# Edits to a minibinder against an Actinoplanes PRC-barrel protein

The target is a PRC-barrel domain-containing protein from Actinoplanes.

Target sequence: MLTQNDIFQLSDATVYDFDGDKIGSVGQVFLDARTGDPEWVTVRTGLFGTKETFVPLQRASVDGDRLTVPVDKATVKDAPRIDADSALTFAEEKELYEYYGSPALAPGATRARLRKHVMTEEQPGSRH

Starting minibinder: QSAFEKVWAGLDEEEKKILQAAKDVNEFYRQQFIKAGGESEELAIAVNRAYRVLQKVFKILKKRHQ

Folding the sequences together gives this model.
């Protein structure tokens, strides 16, 4: 839904879930390097404002300064804490996709891209 | 009119050159990522770093014309 035409609109947006609950304000926007489309935002959450949490933009929409995302506020609050100043590593991105479950919902190209990332980290260590 | 077009319309010639240069750098690294097979983590990071610069330039120019 969101494309590179939406990038500059996102930086000033407020993030809401599908129930209309405010999650927070957009901190940073992260691009899919292949397409240039926005793939993630960080959201400054709650009254504390000190936590930035990655939120996926798959199936998200923007209208004016309102960004609506298909994940609820509680899910975002529990998301992995990742400190990414300028870019996500492939391992960090894999961790986020595993948490949000996004690869199973995306058609074609996203599944192919994620399959390559996941295969890099597909071998979890044995328990002992 | 997009948010980018609104800001662009208010810029002087030098400001347009600066913003366009930042856009071109971001696009350059995106093309390098694609040409390298779309699997280079180093180039994916470069694309997002170039985008960070572009966004900072955009925000600065937008603020100057508010």
């Amino acid at each position: 839904m969101l494309t590179q035409n939406d990038i500059f609109q996102l930086s000033d947006a407020t993030v809401y879930d599908f129930d209309g609950d405010k999650i927070g304000s957009v901190g940073q926007v992260f691009l899919d390097a292949r397409t240039g489309d926005p793939e993630w935002v960080t959201v400054r959450t709650g009254l504390f404002g000190t936590k930035e949490t990655f939120v996926p933009l798959q199936r998200a929409s923007v209208d004016g300064d309102r960004l609506t995302v298909p994940v609820d506020k509680a899910t975002v609050k529990d998301a992995p804490r990742i400190d990414a100043d300028s870019a996500l590593t492939f391992a960090e991105e894999k961790e986020l996709y595993e948490y949000y479950g996004s690869p199973a919902l995306a058609p074609g190209a996203t599944r192919a891209r994620l399959r390559k990332h996941v295969m890099t980290e597909e071998q979890p260590g044995s328990r002992h | 009119q997009s948010a980018f077009e609104k800001v662009w319309a208010g810029l002087d010639e030098e400001e347009k050159k600066i913003l366009q240069a930042a856009k071109d750098v971001n696009e350059f690294y995106r093309q390098q990522f694609i040409k390298a097979g779309g699997e280079s983590e180093e180039l994916a990071i470069a694309v997002n770093r170039a985008y960070r610069v572009l966004q900072k330039v955009f925000k600065i120019l937008k603020k100057r014309h508010q």

Every structure and binding outcome described here comes from prediction, and none has been measured.

## The surface around target Phe8

Our calculations indicate that Gln55Trp + Phe58Tyr strongly disfavors complex formation with the target. In the starting design, binder Gln55 on helix 3 grazes target Ile7, Phe8 and Ser11, while Phe58, a turn further along, rests against target Phe8. The mutant cannot be placed reliably on the target. A bulky indole may crowd this surface, but its effect cannot be separated from that of the added hydroxyl. The starting design remains the baseline.

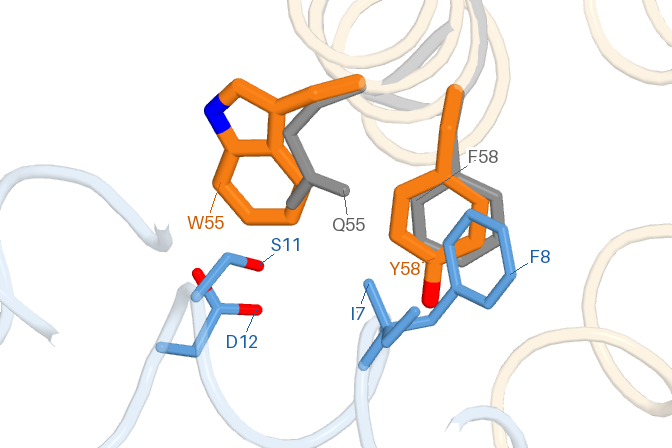
Gln55Trp + Phe58Tyr overlaid on the baseline pose, with old side chains in gray, new ones in orange, and target Ile7, Phe8, Ser11 and Asp12 in blue. Here and below, any dashes link polar atoms that lie close in one sampled model; only those that persist from model to model count as bonds in the text.

With Phe4Trp + Glu41Asp + Phe58Arg, the predicted hold of the binder on the target loosens greatly. In the baseline, binder Phe4 on helix 1 joins Phe58 against target Phe8. Binder Glu41, early in helix 3, lies against target Thr89 and Phe90 and hydrogen-bonds to the Phe90 backbone. No dependable complex emerges for the mutant. Arginine brings charge to a nonpolar contact, tryptophan needs more room and aspartate has less reach, so any of them could contribute.

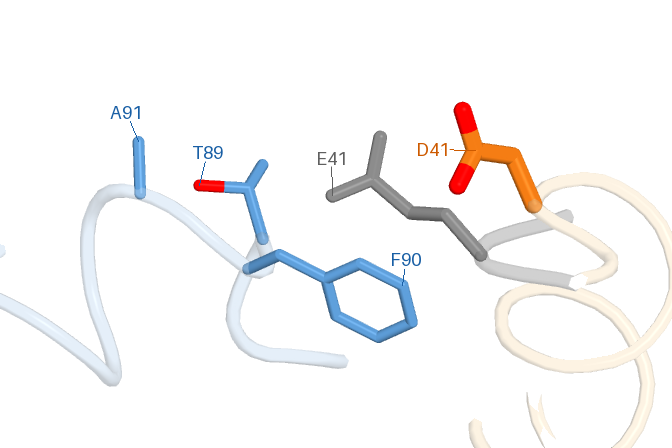
Glu41Asp overlaid on the baseline pose beside target Thr89, Phe90 and Ala91.

When Phe4His + Phe33Pro is introduced into the baseline, predicted binding is severely weakened. Binder Phe33 on helix 2 normally covers target Ala33 and Arg34, but the mutant's position is too uncertain to assign contacts. Proline removes that aromatic surface and tends to disrupt helices, while histidine offers target Phe8 a more polar partner.

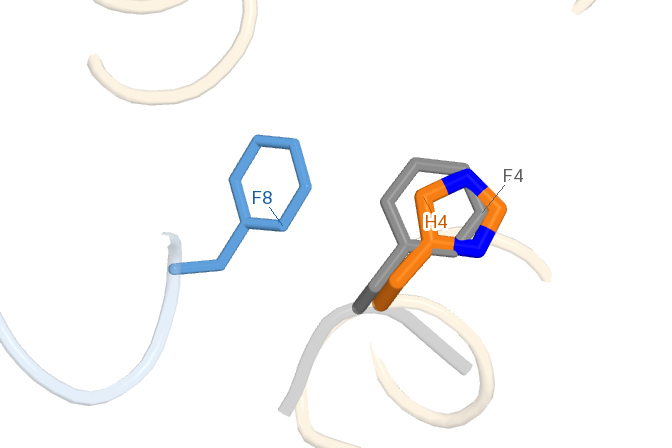
Phe4His overlaid on the baseline pose next to target Phe8.

## The target loop around Arg34 and the Phe90 edge

The likely effect of Arg30Gln + Ser40Asp + Glu41Gly is that binding gets much weaker. Binder Arg30 on helix 2 runs along target Ala33, Arg34 and Thr35 and hydrogen-bonds to the Arg34 backbone, whereas binder loop residue Ser40 only brushes target Phe90. The mutant has no credible bound arrangement. Shortening Arg30 while removing the Glu41 side chain plausibly weakens separate attachment points at once.

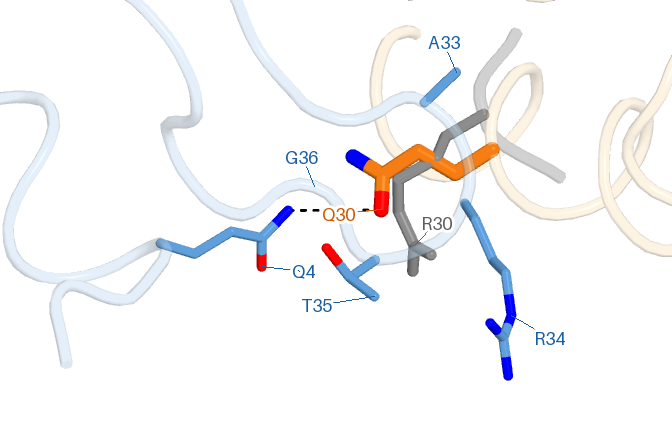
Arg30Gln with target Gln4, Ala33, Arg34, Thr35 and Gly36.

It would seem that Phe33Ser + Phe58Tyr leaves predicted affinity far lower. Binder Ser33 hydrogen-bonds to the backbone of target Ala33 but gives up the ring's packing, while Tyr58 still meets target Phe8. Nearby, binder Arg30 loses its backbone bond to target Arg34, and binder Val47 loses contact with target Ala33. New hydrogen bonds to the backbone of target Ile7 and Ser11 do not compensate. Poorer coverage of the loop is a plausible cause, although Tyr58 is never tested alone.

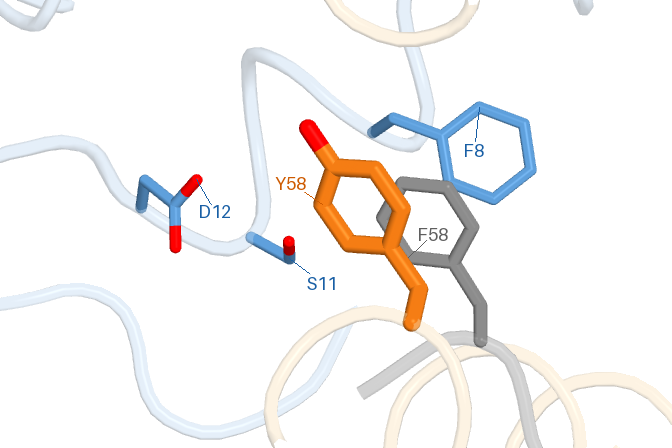
Phe58Tyr beside target Phe8, Ser11 and Asp12.

Phe33Leu + Glu41His + Gln55Asn is predicted to render the binder less potent at binding the target. Leu33 preserves the packing against target Ala33 and Arg34, and Asn55 adds a hydrogen bond to target Ser11. His41, however, lies against target Ala87 and Thr89, giving up both the packing and the backbone bond at Phe90. That loss may outweigh the new polar contact.

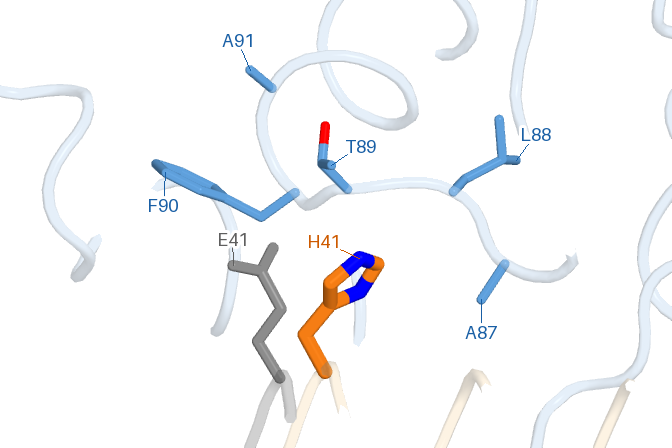
Glu41His with the target segment from Ala87 to Ala91.

## The target strand from Gln28 to Leu31

Our calculations indicate that Arg30Leu + Asn48Leu heavily disfavors complex formation. In the baseline, binder Asn48 on helix 3 touches target Leu31 and Ala87 and hydrogen-bonds to the Leu31 backbone. The mutant yields no trustworthy pose. Leucine side chains can form neither this bond nor the one from binder Arg30 to target Arg34, so they may leave polar backbone groups without partners.

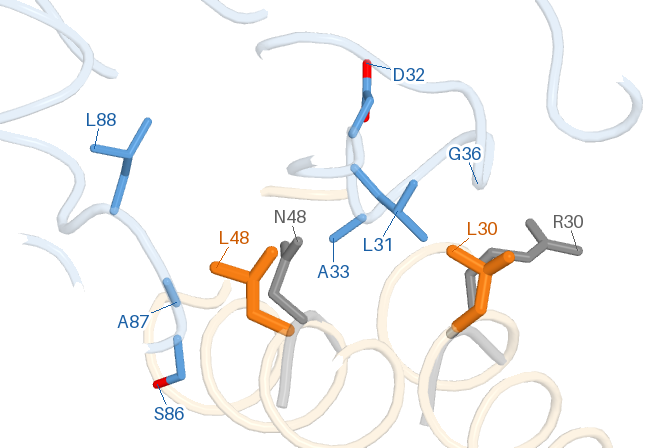
Arg30Leu + Asn48Leu overlaid on the baseline pose near target Leu31, Ala33, Gly36 and Ala87.

With Asn26Gln + Asn48Gln, the modelled hold on the target tightens, and this mutant becomes the baseline. Each edit lengthens an amide side chain by one methylene. Gln48 keeps the backbone bond to target Leu31, adds one to Val29 and sits against Phe30 and Ala87. Binder Gln26, on helix 2, only skims target Leu31 and Gly36. Fuller hydrogen bonding to the strand could explain the gain, though neither edit is isolated.

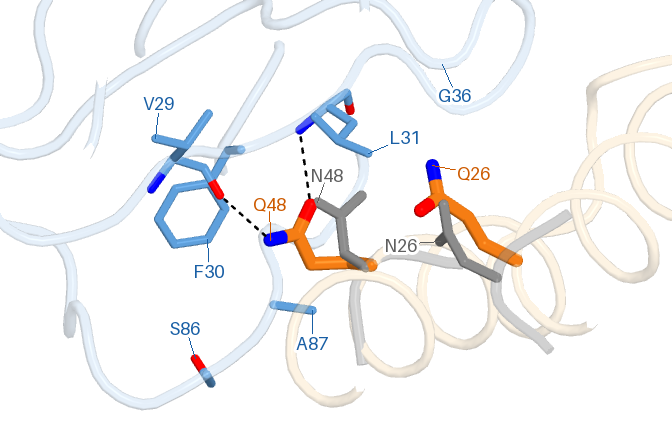
Asn26Gln + Asn48Gln with target Val29, Phe30, Leu31, Gly36 and Ala87.

When Ile34Val + Gln48Asn + Tyr51Asn is introduced into the baseline, predicted binding is improved. Back as asparagine, binder position 48 keeps its bond to target Leu31 and releases Val29. Asn51, a turn along helix 3, now bonds to that Val29 backbone, giving up the tyrosine's contact with target Ile7 while staying against Leu31. The strand bonds are thus shared between two short amides.

On helix 2, binder Val34 packs against target Arg34, which isoleucine hardly reached, and binder Gln55 also gains contact with target Phe8. Any of these changes may help, and all three edits are carried forward.

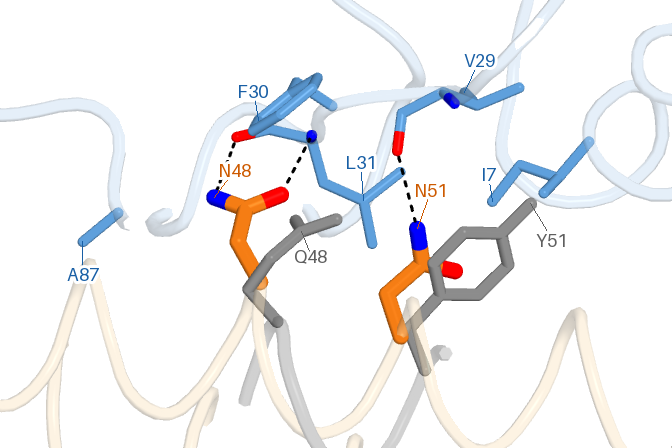
Gln48Asn + Tyr51Asn with target Ile7, Val29, Phe30, Leu31 and Ala87.

## The flanks of the target strand

The expected effect of Arg30His + Glu41Leu is that binding gets far weaker. His30 touches target Thr35 but lacks the backbone bond to Arg34. Leu41 leaves target Thr89 and Phe90 and merely grazes Ala87 and Leu88. Binder Val34 and Ala44 also lose their contacts with target Arg34 and Phe90, respectively. Both flanks appear to benefit from long polar side chains, and a new salt bridge from binder Arg49 to target Asp85 does not offset the losses.

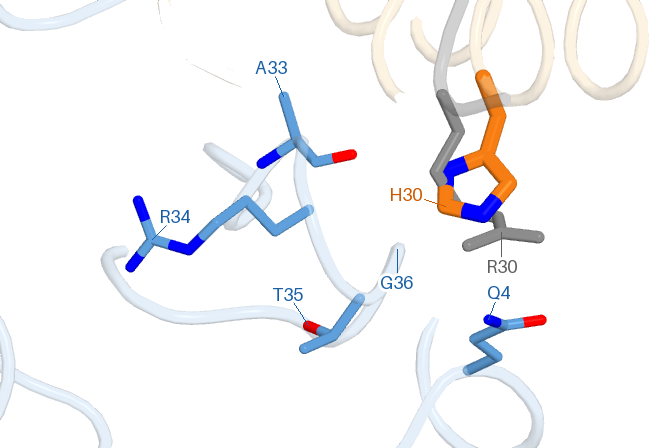
Arg30His with target Gln4 and the loop from Ala33 to Gly36.

It would seem that Phe4Met + Val47Ile leaves computed affinity much lower. Met4 still contacts target Phe8, and Ile47 on helix 3 still contacts target Ala33. The only contact lost is between binder Val34 and target Arg34, which scarcely explains so large a drop. Side-chain shape may matter here as well as hydrophobicity.

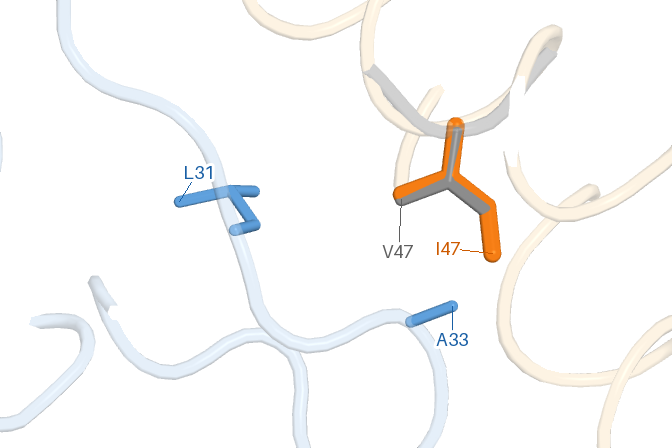
Val47Ile beside target Leu31 and Ala33.

Asn48His + Phe58Trp + Lys59Arg renders the binder far less potent in the predictions. The binder shifts on the target, and His48 lies against target Ala87 and Leu88, abandoning Phe30 and the Leu31 backbone. Trp58 stays on target Phe8, while binder position 59, late in helix 3, trades contact with target Ser11 for a bond to the Gly27 backbone. Together, the larger side chains may prevent helix 3 from seating as before.

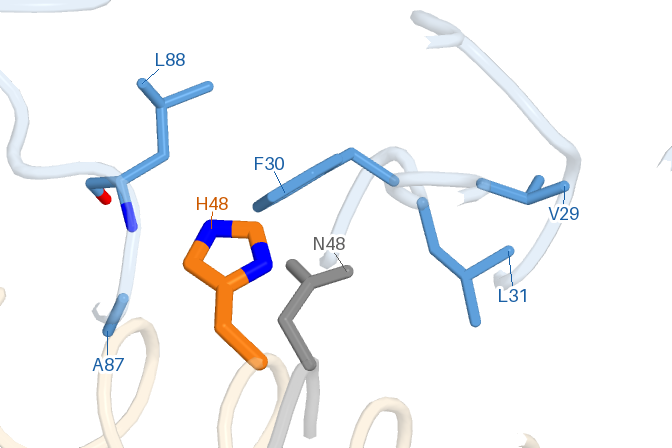
Asn48His with target Val29, Phe30, Leu31, Ala87 and Leu88.

Our calculations indicate that Phe4Ser + Arg30Gln strongly disfavors complex formation. Ser4 remains in touch with target Phe8, though it offers much less surface than a phenyl ring. Gln30 hydrogen-bonds to the backbone of target Arg34 and Thr35 but loses arginine's packing against them. This suggests that an extra hydrogen bond cannot make up for the buried surface given up across these positions.

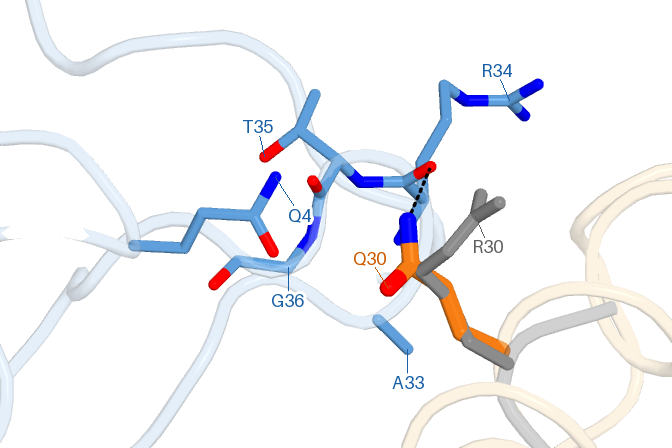
Arg30Gln near target Gln4, Ala33, Arg34, Thr35 and Gly36.

With Glu39Gln + Ile45Asn, the predicted hold on the target loosens. In this baseline, binder loop residue Glu39 forms a salt bridge with target Arg113. Neutral Gln39 loses it and only brushes target Phe90. Asn45 on helix 3 still meets target Ala87, but sets a polar amide against a methyl group. Either the lost charge pair or the poorer nonpolar match could be responsible.

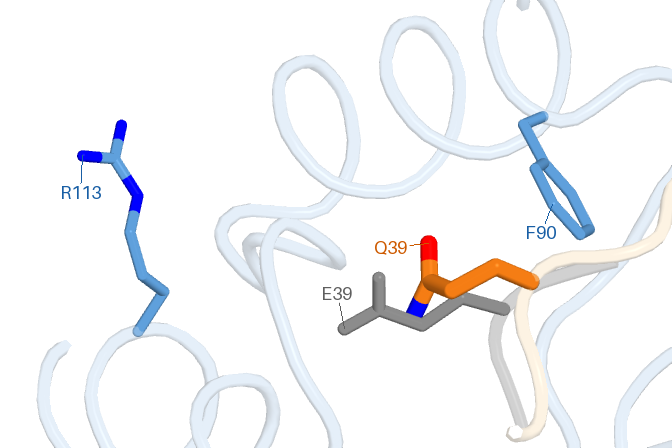
Glu39Gln with target Phe90 and Arg113.

## Between the target strand and the Phe8 helix

When Arg52Tyr + Gln55Met is introduced into the baseline, modelled binding is improved, and both edits are kept. On helix 3, Tyr52 packs against target Gln28, replacing arginine's hydrogen bonds to that residue and to the target Ala84 backbone. Met55 retains contact with target Ile7 and Phe8 and extends to Ser11, and binder Lys59 gains a salt bridge with target Asp12. Flexible, nonpolar methionine plausibly suits this patch better than an amide or a bulky tryptophan, though its share of the gain is unknown.

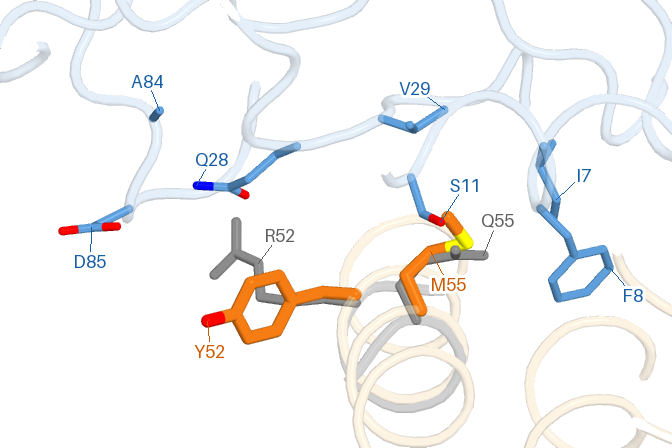
Arg52Tyr + Gln55Met with target Ile7, Phe8, Ser11, Gln28 and Ala84.

The expected effect of Asn51Met + Leu54Met is that binding gets weaker. Met51 lies against target Ile7, Val29 and Leu31, as the original tyrosine did, but loses the bond to the Val29 backbone. Met54, also on helix 3, keeps leucine's contact with target Phe8. The salt bridge from binder Lys59 to target Asp12 disappears. The result fits a preference for a hydrogen-bonding amide at position 51, without excluding a cost at 54.

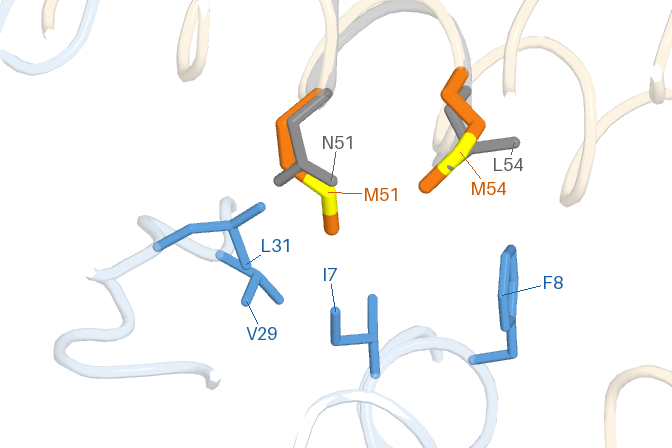
Asn51Met + Leu54Met with target Ile7, Phe8, Val29 and Leu31.

## The whole interface

The best design carries Asn26Gln + Ile34Val + Tyr51Asn + Arg52Tyr + Gln55Met, with position 48 restored to asparagine. It is predicted to bind far better than the starting design, and its interface is modelled with confidence.

Final minibinder: QSAFEKVWAGLDEEEKKILQAAKDVQEFYRQQFVKAGGESEELAIAVNRANYVLMKVFKILKKRHQ

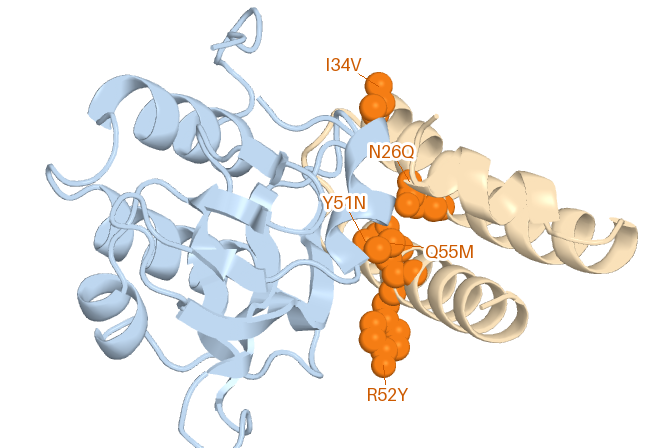
The final complex, with the target in pale blue, the binder in pale orange and side chains that differ from the start as orange spheres.

The predictions favor a binder that pairs amides with the backbone of the target strand: Asn48 with target Leu31, and Asn51 with target Val29. Glutamine also serves at 48 when 51 is tyrosine. Around target Phe8 they favor a nonpolar cluster of binder Phe4, Leu54, Met55 and Phe58, bordered by Lys59 and Lys62, which pair with target Asp12. Binder Tyr52 covers target Gln28, and binder Gln26 meets target Leu31.

At the target loop from Ala33 to Thr35, the favored binder has Arg30 for both packing and a backbone bond, supported by nonpolar Phe33, Val34 and Val47. Binder Glu41 reaches the backbone of target Phe90, while binder Ala44 and Ile45 supply nonpolar contacts to target Phe90 and Ala87.

The predictions disfavor combinations that shorten Arg30, replace Glu41, exchange the phenylalanines at 4, 33 or 58, or remove the amide at 48 or 51. Even conservative nonpolar swaps can be costly. Because every mutant contains several edits, these preferences for individual positions remain inferences.